# Substitutions in an antibody Fv against cystatin C

The target was cystatin C from Percomorphaceae, possibly a single domain of it (residues written without a prefix): RGGFQDADPNDERVKNALNFAVVQHNRASNDMYLSQVAQVVKVQTQVVSGIKYVITANMARSVCRKSEARELCEIPEHPYQCTFTVWSRPWLNQVQLLKETCPPTNNV

The starting Fv had a heavy (H:) and a light (L:) chain, each numbered sequentially: VH: EVQLQESGPSLVKPSQTLSLTCSVTGDSDTDGSWNWIRKFPGNKLEYMGYIFDSGVKSYNPSLESRISITRDTSKNQYYLQLNSVTTEDTATYFCARGEDDFFLEYWGQGTTLTVSS VL: QAVVTQESALTTSPGETVTLTCRSSTGAIPPNGGANWVQEKPDHLFTGLIGGTSDRFPGVPARFSGSLIGDKAALTITGAQTEDEAIYFCALESKPGYVFGGGTKLTVL

Predicted structure:
């Protein structure tokens, strides 16, 4: 069990963990539009059984519908901050989103 | 101090459903894994599955058709259900907790189940 | 499914250093995880000792240490004590959780 260490948002393993979390985030959402990462705010990793990634990112609802695949989507002016906890054991080909913390919906 | 205690029946008939409870006492404020393990006669241990407080769970493939692990975090209780038991399910059942990780740090005292007609 | 192999029994004396080993049939144990060590004393008293191969849990005596030796996980007791007489299980990571070895009965005479 190691402590949390700051990590480089550009590390390929971090990017893969974040992409997995964003896919799960969109899957769980009732929104017909994709949310995507506007900015990665902070990345921490912890060596556990495998690696636990704790990624804080500013998310934004894009103008792209989930049914559309485009490289470039405009981002709304009101991003929201989420923290994702992703657990990866690469030698077992396992990735799981353990926890997602986002603010309550804007229209509640 | 965190303490775990398993409870449930000591005798179940074949084809019935086993239901066990893991009760937690003490300070358990951390998000960690809750694991179920059983020990067969002859000192063989088998990992059954886990659940995190978030609800993320996974089961041993050999049990997947029969097992359910659930939780009630408001009661600090974690549940194991095993359907359609046979005499081969006779074992001592343990819950184990990893604080904020997946390790097997804290163990309950175990509860012995006999499956017999 | 992996088979996890441990010595069936070891005998040591108070003050001696003893090393228990744990091997997977599927090859080397990952350096950043993979092995837990648990101690069973009479009447099903299980206590976690080591996680992630080398991370000693809080409250576990410093004489217990975990490591990798070649392709095996190892539990070393430096200066064994009579209360260390127990069965020691290695648990190696496998999806979804763990595969346990058969346990090593440690006798301290």

All structures and binding outcomes described here came from computation, not from experiment.

## Step 1: H:F52W

H:F52, in CDR-H2, rested against the target's W87 and L98. With tryptophan there, the Fv was predicted to bind better, and the variant replaced the starting design as the template for further substitutions. H:W52 kept those neighbours and also reached K52, although L:D55 lost its hydrogen bond to the R1 backbone. The larger ring probably covered more of this strand surface.

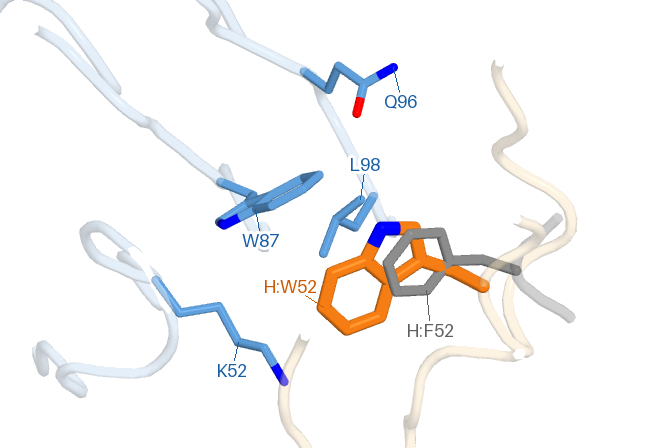
H:F52W is shown with K52, W87, Q96 and L98, with the old side chain gray, the new one orange and target residues blue. Only one of the repeated predictions is pictured each time, with dashes for its possible hydrogen bonds; the text counts only contacts that most of the models share.

## Step 2: L:S94V

L:S94, in CDR-L3, hydrogen-bonded to R89 through its own backbone. Predicted affinity for the valine variant fell sharply, and the template stood. The complex could not be modelled reliably. Valine retains the backbone groups, so the missing hydroxyl or a change in loop shape may have been responsible.

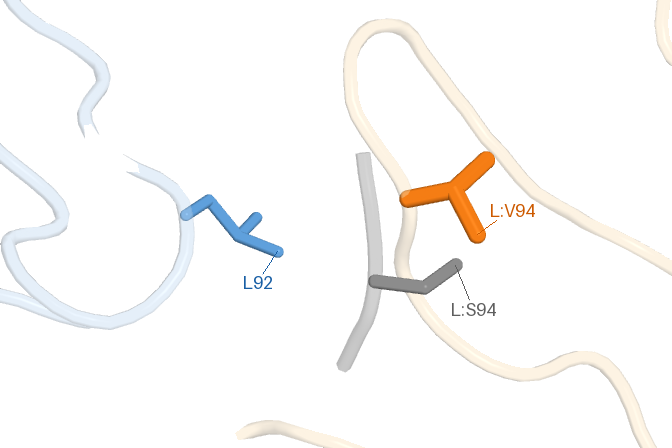
L:S94V is shown beside target L92.

## Step 3: H:Y50Q

H:Y50, in CDR-H2, lay against W87 and hydrogen-bonded to Q96. Glutamine was judged strongly destabilizing for predicted binding and was dropped. H:Q50 held no lasting contact, and the Fv settled differently: H:W52 left K52, H:V56 left L98, and CDR-H3 residues gained contacts with W87. Glutamine can form hydrogen bonds, but apparently could not replace the ring's reach and bulk.

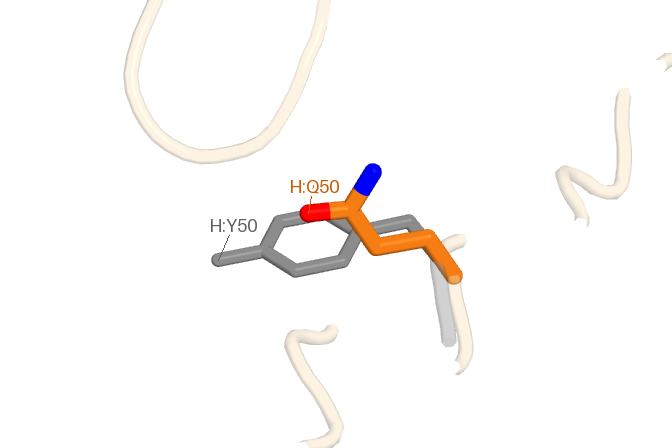
H:Y50Q is shown with the old binder overlaid on the new pose and no target residue near enough to draw.

## Step 4: L:P96R

The backbone of L:P96, in CDR-L3, hydrogen-bonded to R89. Modelled binding by the arginine variant resembled that of the template, which was retained. L:R96 did not consistently reach the target. The L:K95 backbone bonded to R89 instead, perhaps compensating, while L:K95 lost its bond to N93 and L:E93 its packing against S49.

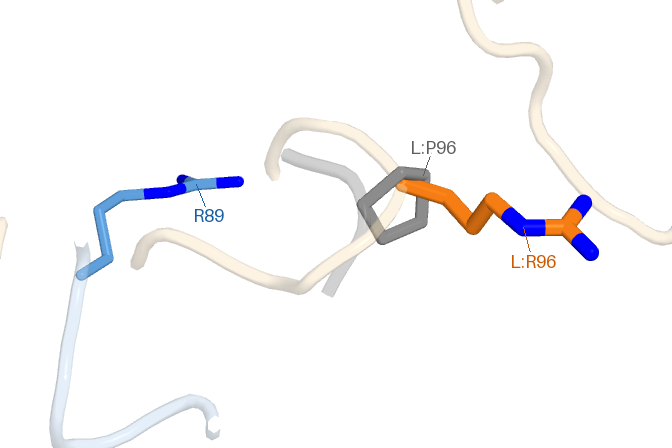
L:P96R is shown beside target R89.

## Step 5: H:Y50T and H:F103S

H:Y50 engaged W87 and Q96, while H:F103, in CDR-H3, covered V48 and S49. With both rings exchanged for small polar side chains, the Fv was expected to bind far worse, and the pair was discarded. No dependable pose emerged. Losing H:Y50 may have been enough, given step 3, but the substitutions were not separated.

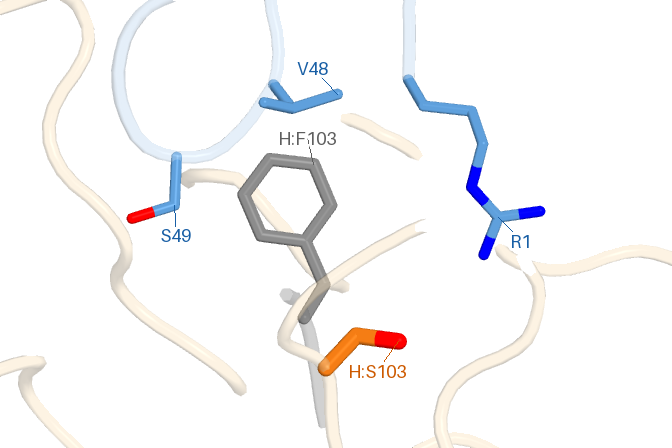
H:F103S is shown with target R1, V48 and S49.

## Step 6: H:F102Y and L:P96R

H:F102, in CDR-H3, sat against S49 and W87, and the L:P96 backbone bonded to R89. Predicted affinity for this pair dropped steeply, leaving the template unchanged. H:Y102 instead lay against R1 and hydrogen-bonded to it, L:R96 again found no stable partner, and both H:Y50 and H:W52 lost W87. Since L:P96R alone had been about neutral, the tyrosine was the likelier cause.

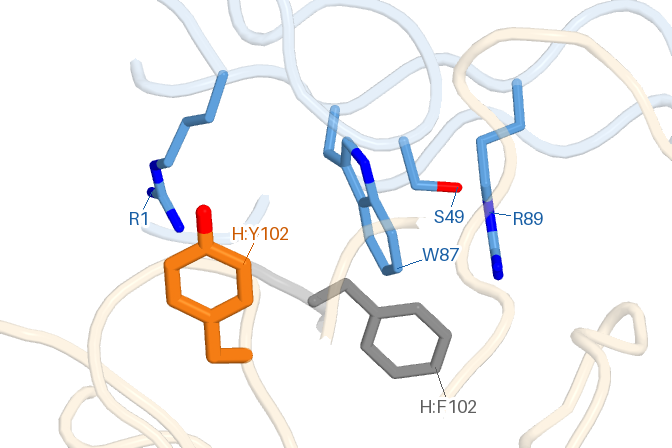
H:F102Y is shown with target R1, S49, W87 and R89.

## Step 7: L:S94K

Lysine replaced L:S94, the serine whose backbone bonded to R89. The computed verdict was strongly destabilizing for binding, and serine stayed. As with valine, the model gave no trustworthy complex. A positive charge near R89 could be unfavorable, but the feature shared by both substitutions was loss of the small hydroxyl side chain.

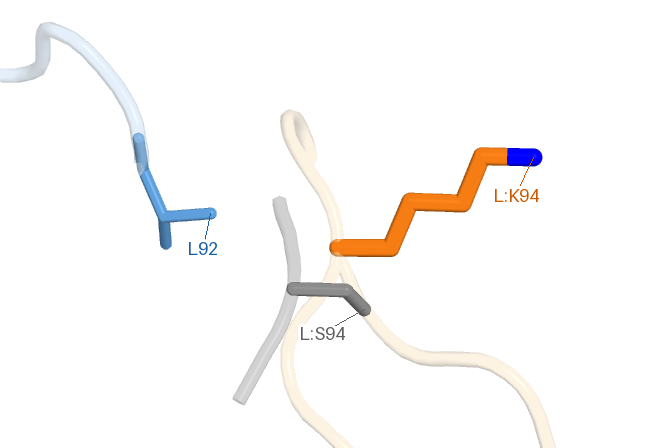
L:S94K is shown beside target L92.

## Step 8: H:S54Y, H:F103V and L:S94T

H:S54, in CDR-H2, hydrogen-bonded to the L98 backbone; H:F103 covered V48 and S49; and L:S94 made its backbone bond to R89. Predicted binding by the triple variant surpassed that of the template, so all three were carried forward.

H:Y54 spread across T85, L98 and K99 and hydrogen-bonded to K52. H:V103 only grazed R1, and L:T94 only brushed R89 and L92. H:D101 gained a bond to the S49 backbone, while H:D31 lost its salt bridge to K99. The tyrosine's broader coverage was a plausible source of the gain, though no variant isolated it. Threonine resembles valine in shape but keeps a hydroxyl, which may explain why it was accommodated.

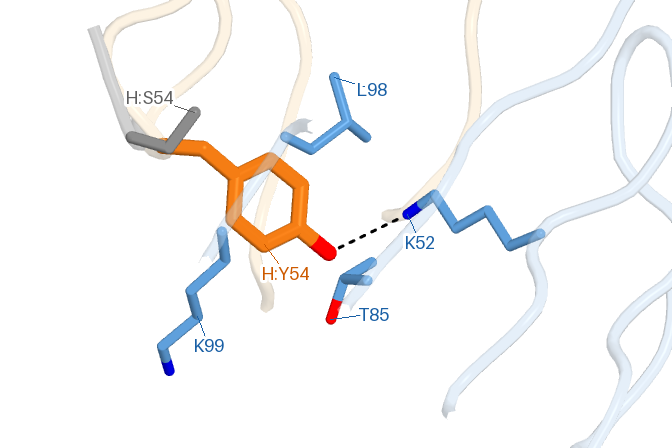
H:S54Y is shown with target K52, T85, L98 and K99.

## Step 9: H:Y54H, L:G51A and L:G52S

H:Y54 bonded to K52 and covered T85, L98 and K99, while framework L:G51 and CDR-L2 L:G52 only skimmed R1. With these substitutions, the Fv was predicted to bind about equally well, and the template was kept. H:H54 retained only K99, L:A51 stayed marginal, and L:S52 hydrogen-bonded to R1. That bond and a new one from the H:D31 backbone to K52 may have offset the smaller ring's losses.

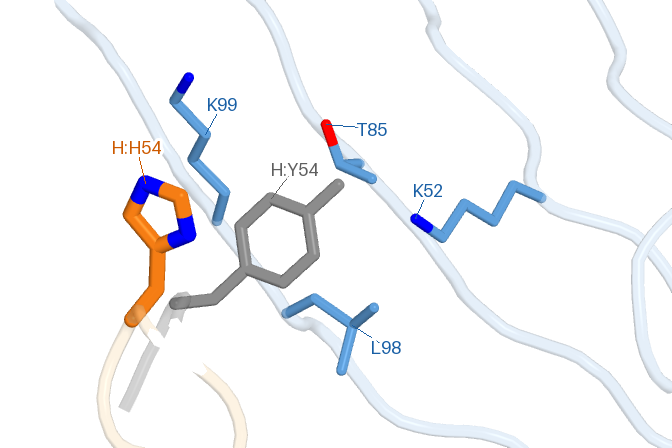
H:Y54H is shown with target K52, T85, L98 and K99.

## Step 10: H:W34T and H:D100Y

H:W34, in CDR-H1, had no persistent target contact. H:D100, in CDR-H3, hydrogen-bonded to Q46 and formed a salt bridge with K52. Predicted affinity went up, and the double variant became the template. H:T34 also stayed off the target, and H:Y100 bonded to K52 through its backbone. The H:D31 backbone gained a bond to K52 and L:K95 met L92, while H:Y50 lost W87 and H:V56 lost Q96. These contacts did not clearly explain the gain, and neither substitution was tried alone.

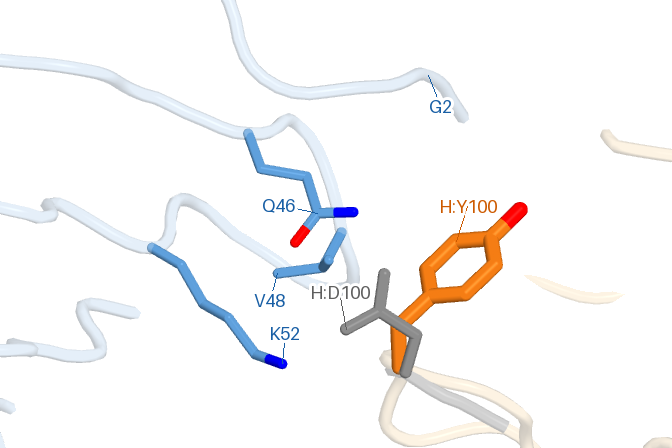
H:D100Y is shown with target G2, Q46, V48 and K52.

## Step 11: L:N32F and L:G97L

L:N32, in CDR-L1, lightly touched W91, and L:G97, in CDR-L3, lightly touched R89. The pair proved strongly destabilizing for modelled binding and was not kept. L:F32 lay against V47, G50, I51 and W91, whereas L:L97 had no regular partner. The Fv moved, breaking the H:Y50 bond to Q96 and the H:V56 contact with L98. Added light-chain bulk may have displaced the heavy chain from its site.

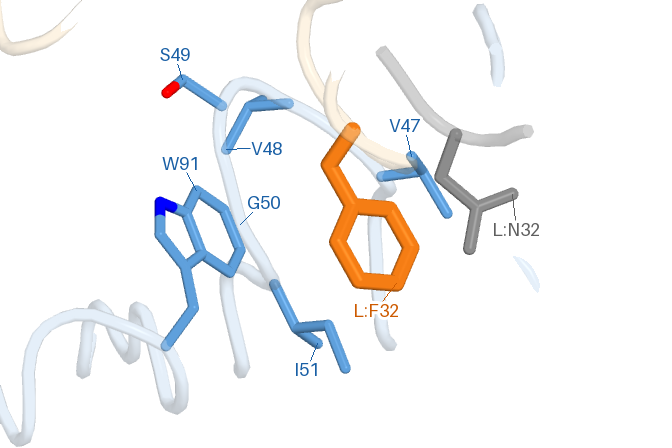
L:N32F is shown with target V47 through I51 and W91, with the old binder overlaid on the new pose.

## Step 12: H:F102Y

In this template, H:F102 nestled against W87 and R89. Predicted binding by the tyrosine variant trailed far behind that of the template, so phenylalanine remained. H:Y102 kept the same neighbours, but H:D101 lost its packing against R1 and L:K95 its backbone bond to R89. These modest changes hardly explained so large a fall. Together with step 6, the result suggested that the site had little tolerance for an added hydroxyl.

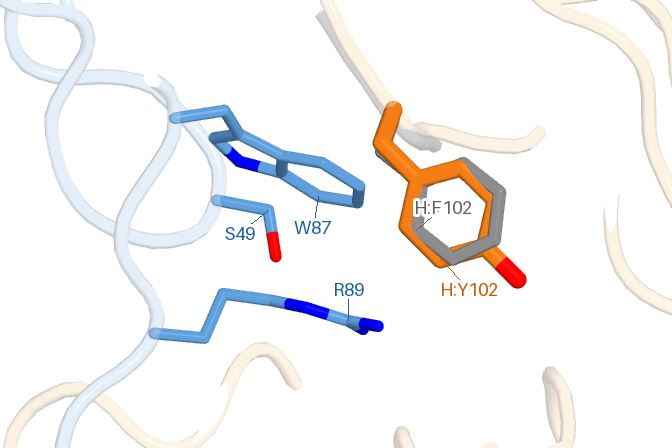
H:F102Y is shown with target S49, W87 and R89.

## Step 13: H:Y50R, L:P30Q and L:G34T

H:Y50 bonded to Q96; in CDR-L1, L:P30 rested on W91 and L:G34 just reached it. With all three replaced, the Fv was expected to bind much worse, and the template stood. L:Q30 kept W91 and L:T34 met S49, but H:R50 held no consistent contact. The binder was repositioned, and H:D31, H:W52 and H:Y54 all lost their hold on K52. Removing H:Y50 was again a suspect, though not isolated here.

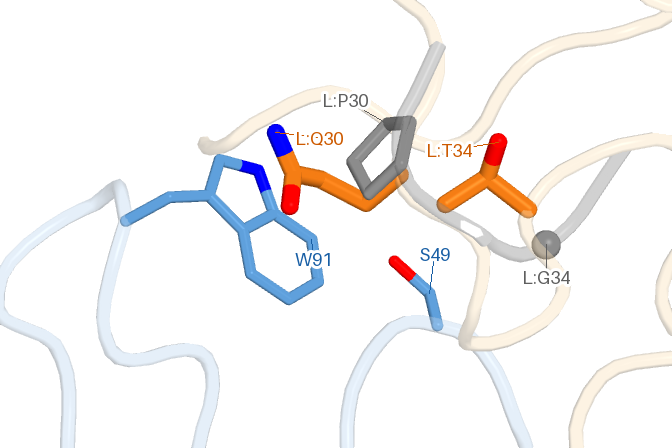
L:G34T and L:P30Q are shown with target S49 and W91, with the old binder overlaid on the new pose.

## Step 14: H:D31S, H:Y50Q and H:D101E

The H:D31 backbone, in CDR-H1, bonded to K52, and H:Y50 to Q96. H:D101, in CDR-H3, lay against R1 and V48, formed a salt bridge with R1 and bonded to the S49 backbone. Predicted affinity plunged, and the set was rejected. No credible complex was obtained. H:Y50Q had been very costly on its own, so little could be inferred about the other substitutions.

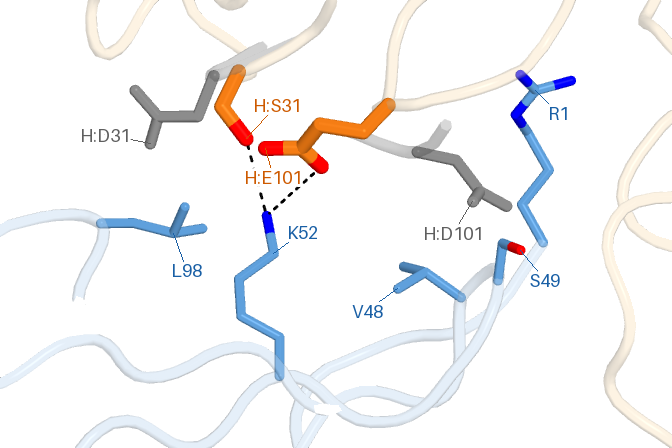
H:D101E and H:D31S are shown with target R1, V48, S49, K52 and L98.

## Step 15: H:Y50R

Arginine alone replaced H:Y50, the hydrogen-bond partner of Q96. The prediction was strongly destabilizing for binding, and the template was retained. H:R50 merely brushed W87. As in step 13, H:D31, H:W52 and H:Y54 lost K52, which here paired with H:D101. The tyrosine probably helped to position its neighbours in a way that a flexible, charged side chain could not.

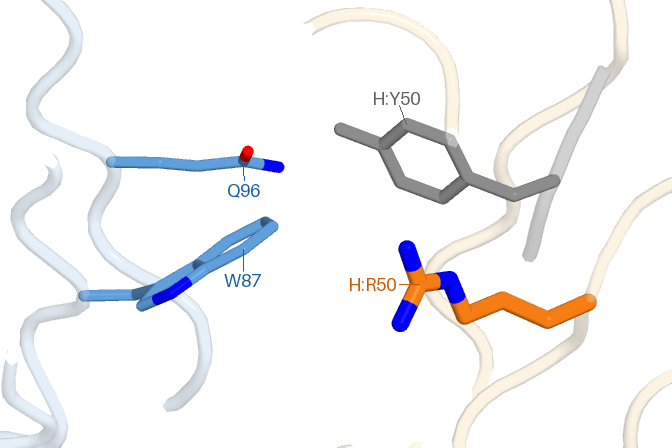
H:Y50R is shown with target W87 and Q96.

## The resulting design

The best design was the template from step 10, carrying H:W34T, H:F52W, H:S54Y, H:D100Y, H:F103V and L:S94T. It was predicted to bind far better than the start, with a confidently modelled interface.

Its sequence was: VH: EVQLQESGPSLVKPSQTLSLTCSVTGDSDTDGSTNWIRKFPGNKLEYMGYIWDYGVKSYNPSLESRISITRDTSKNQYYLQLNSVTTEDTATYFCARGEYDFVLEYWGQGTTLTVSS VL: QAVVTQESALTTSPGETVTLTCRSSTGAIPPNGGANWVQEKPDHLFTGLIGGTSDRFPGVPARFSGSLIGDKAALTITGAQTEDEAIYFCALETKPGYVFGGGTKLTVL

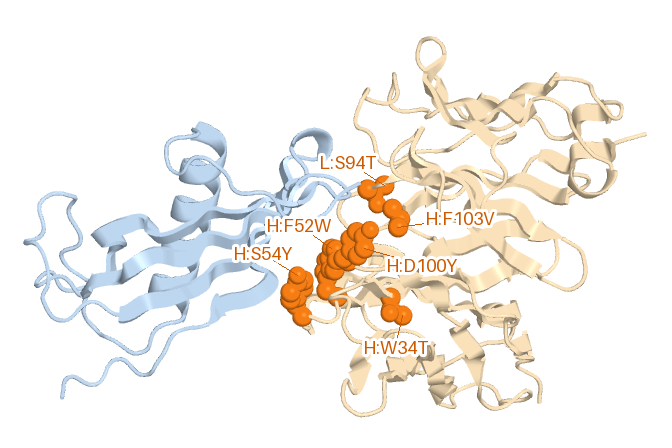
The whole final complex is shown with the target pale blue, the binder pale orange and side chains that differ from the start as orange spheres.

## What the predictions favored for this target

The predictions favored aromatic CDR-H2 residues across the target's strands: tyrosine at H:50 bonding to Q96, tryptophan at H:52 against K52, W87 and L98, and tyrosine at H:54 over T85, L98 and K99. Histidine at H:54 was tolerated alongside other substitutions. In CDR-H3, phenylalanine was preferred at H:102, against W87 and R89, whereas neither an acid at H:100 nor a ring at H:103 was essential.

Acidic side chains met the target's arginines, with H:D101 and L:D55 at R1 and L:E93 at R89, although none was tested alone. CDR-L3 also held R89 through its backbone, and L:94 appeared to need a small hydroxyl side chain, serine or threonine.

The models argued against glutamine or arginine at H:50, tyrosine at H:102, valine or lysine at L:94, and combined bulk at L:32 and L:97. Every variant lacking H:Y50 was predicted to bind far worse, and new contacts elsewhere never made up for its loss.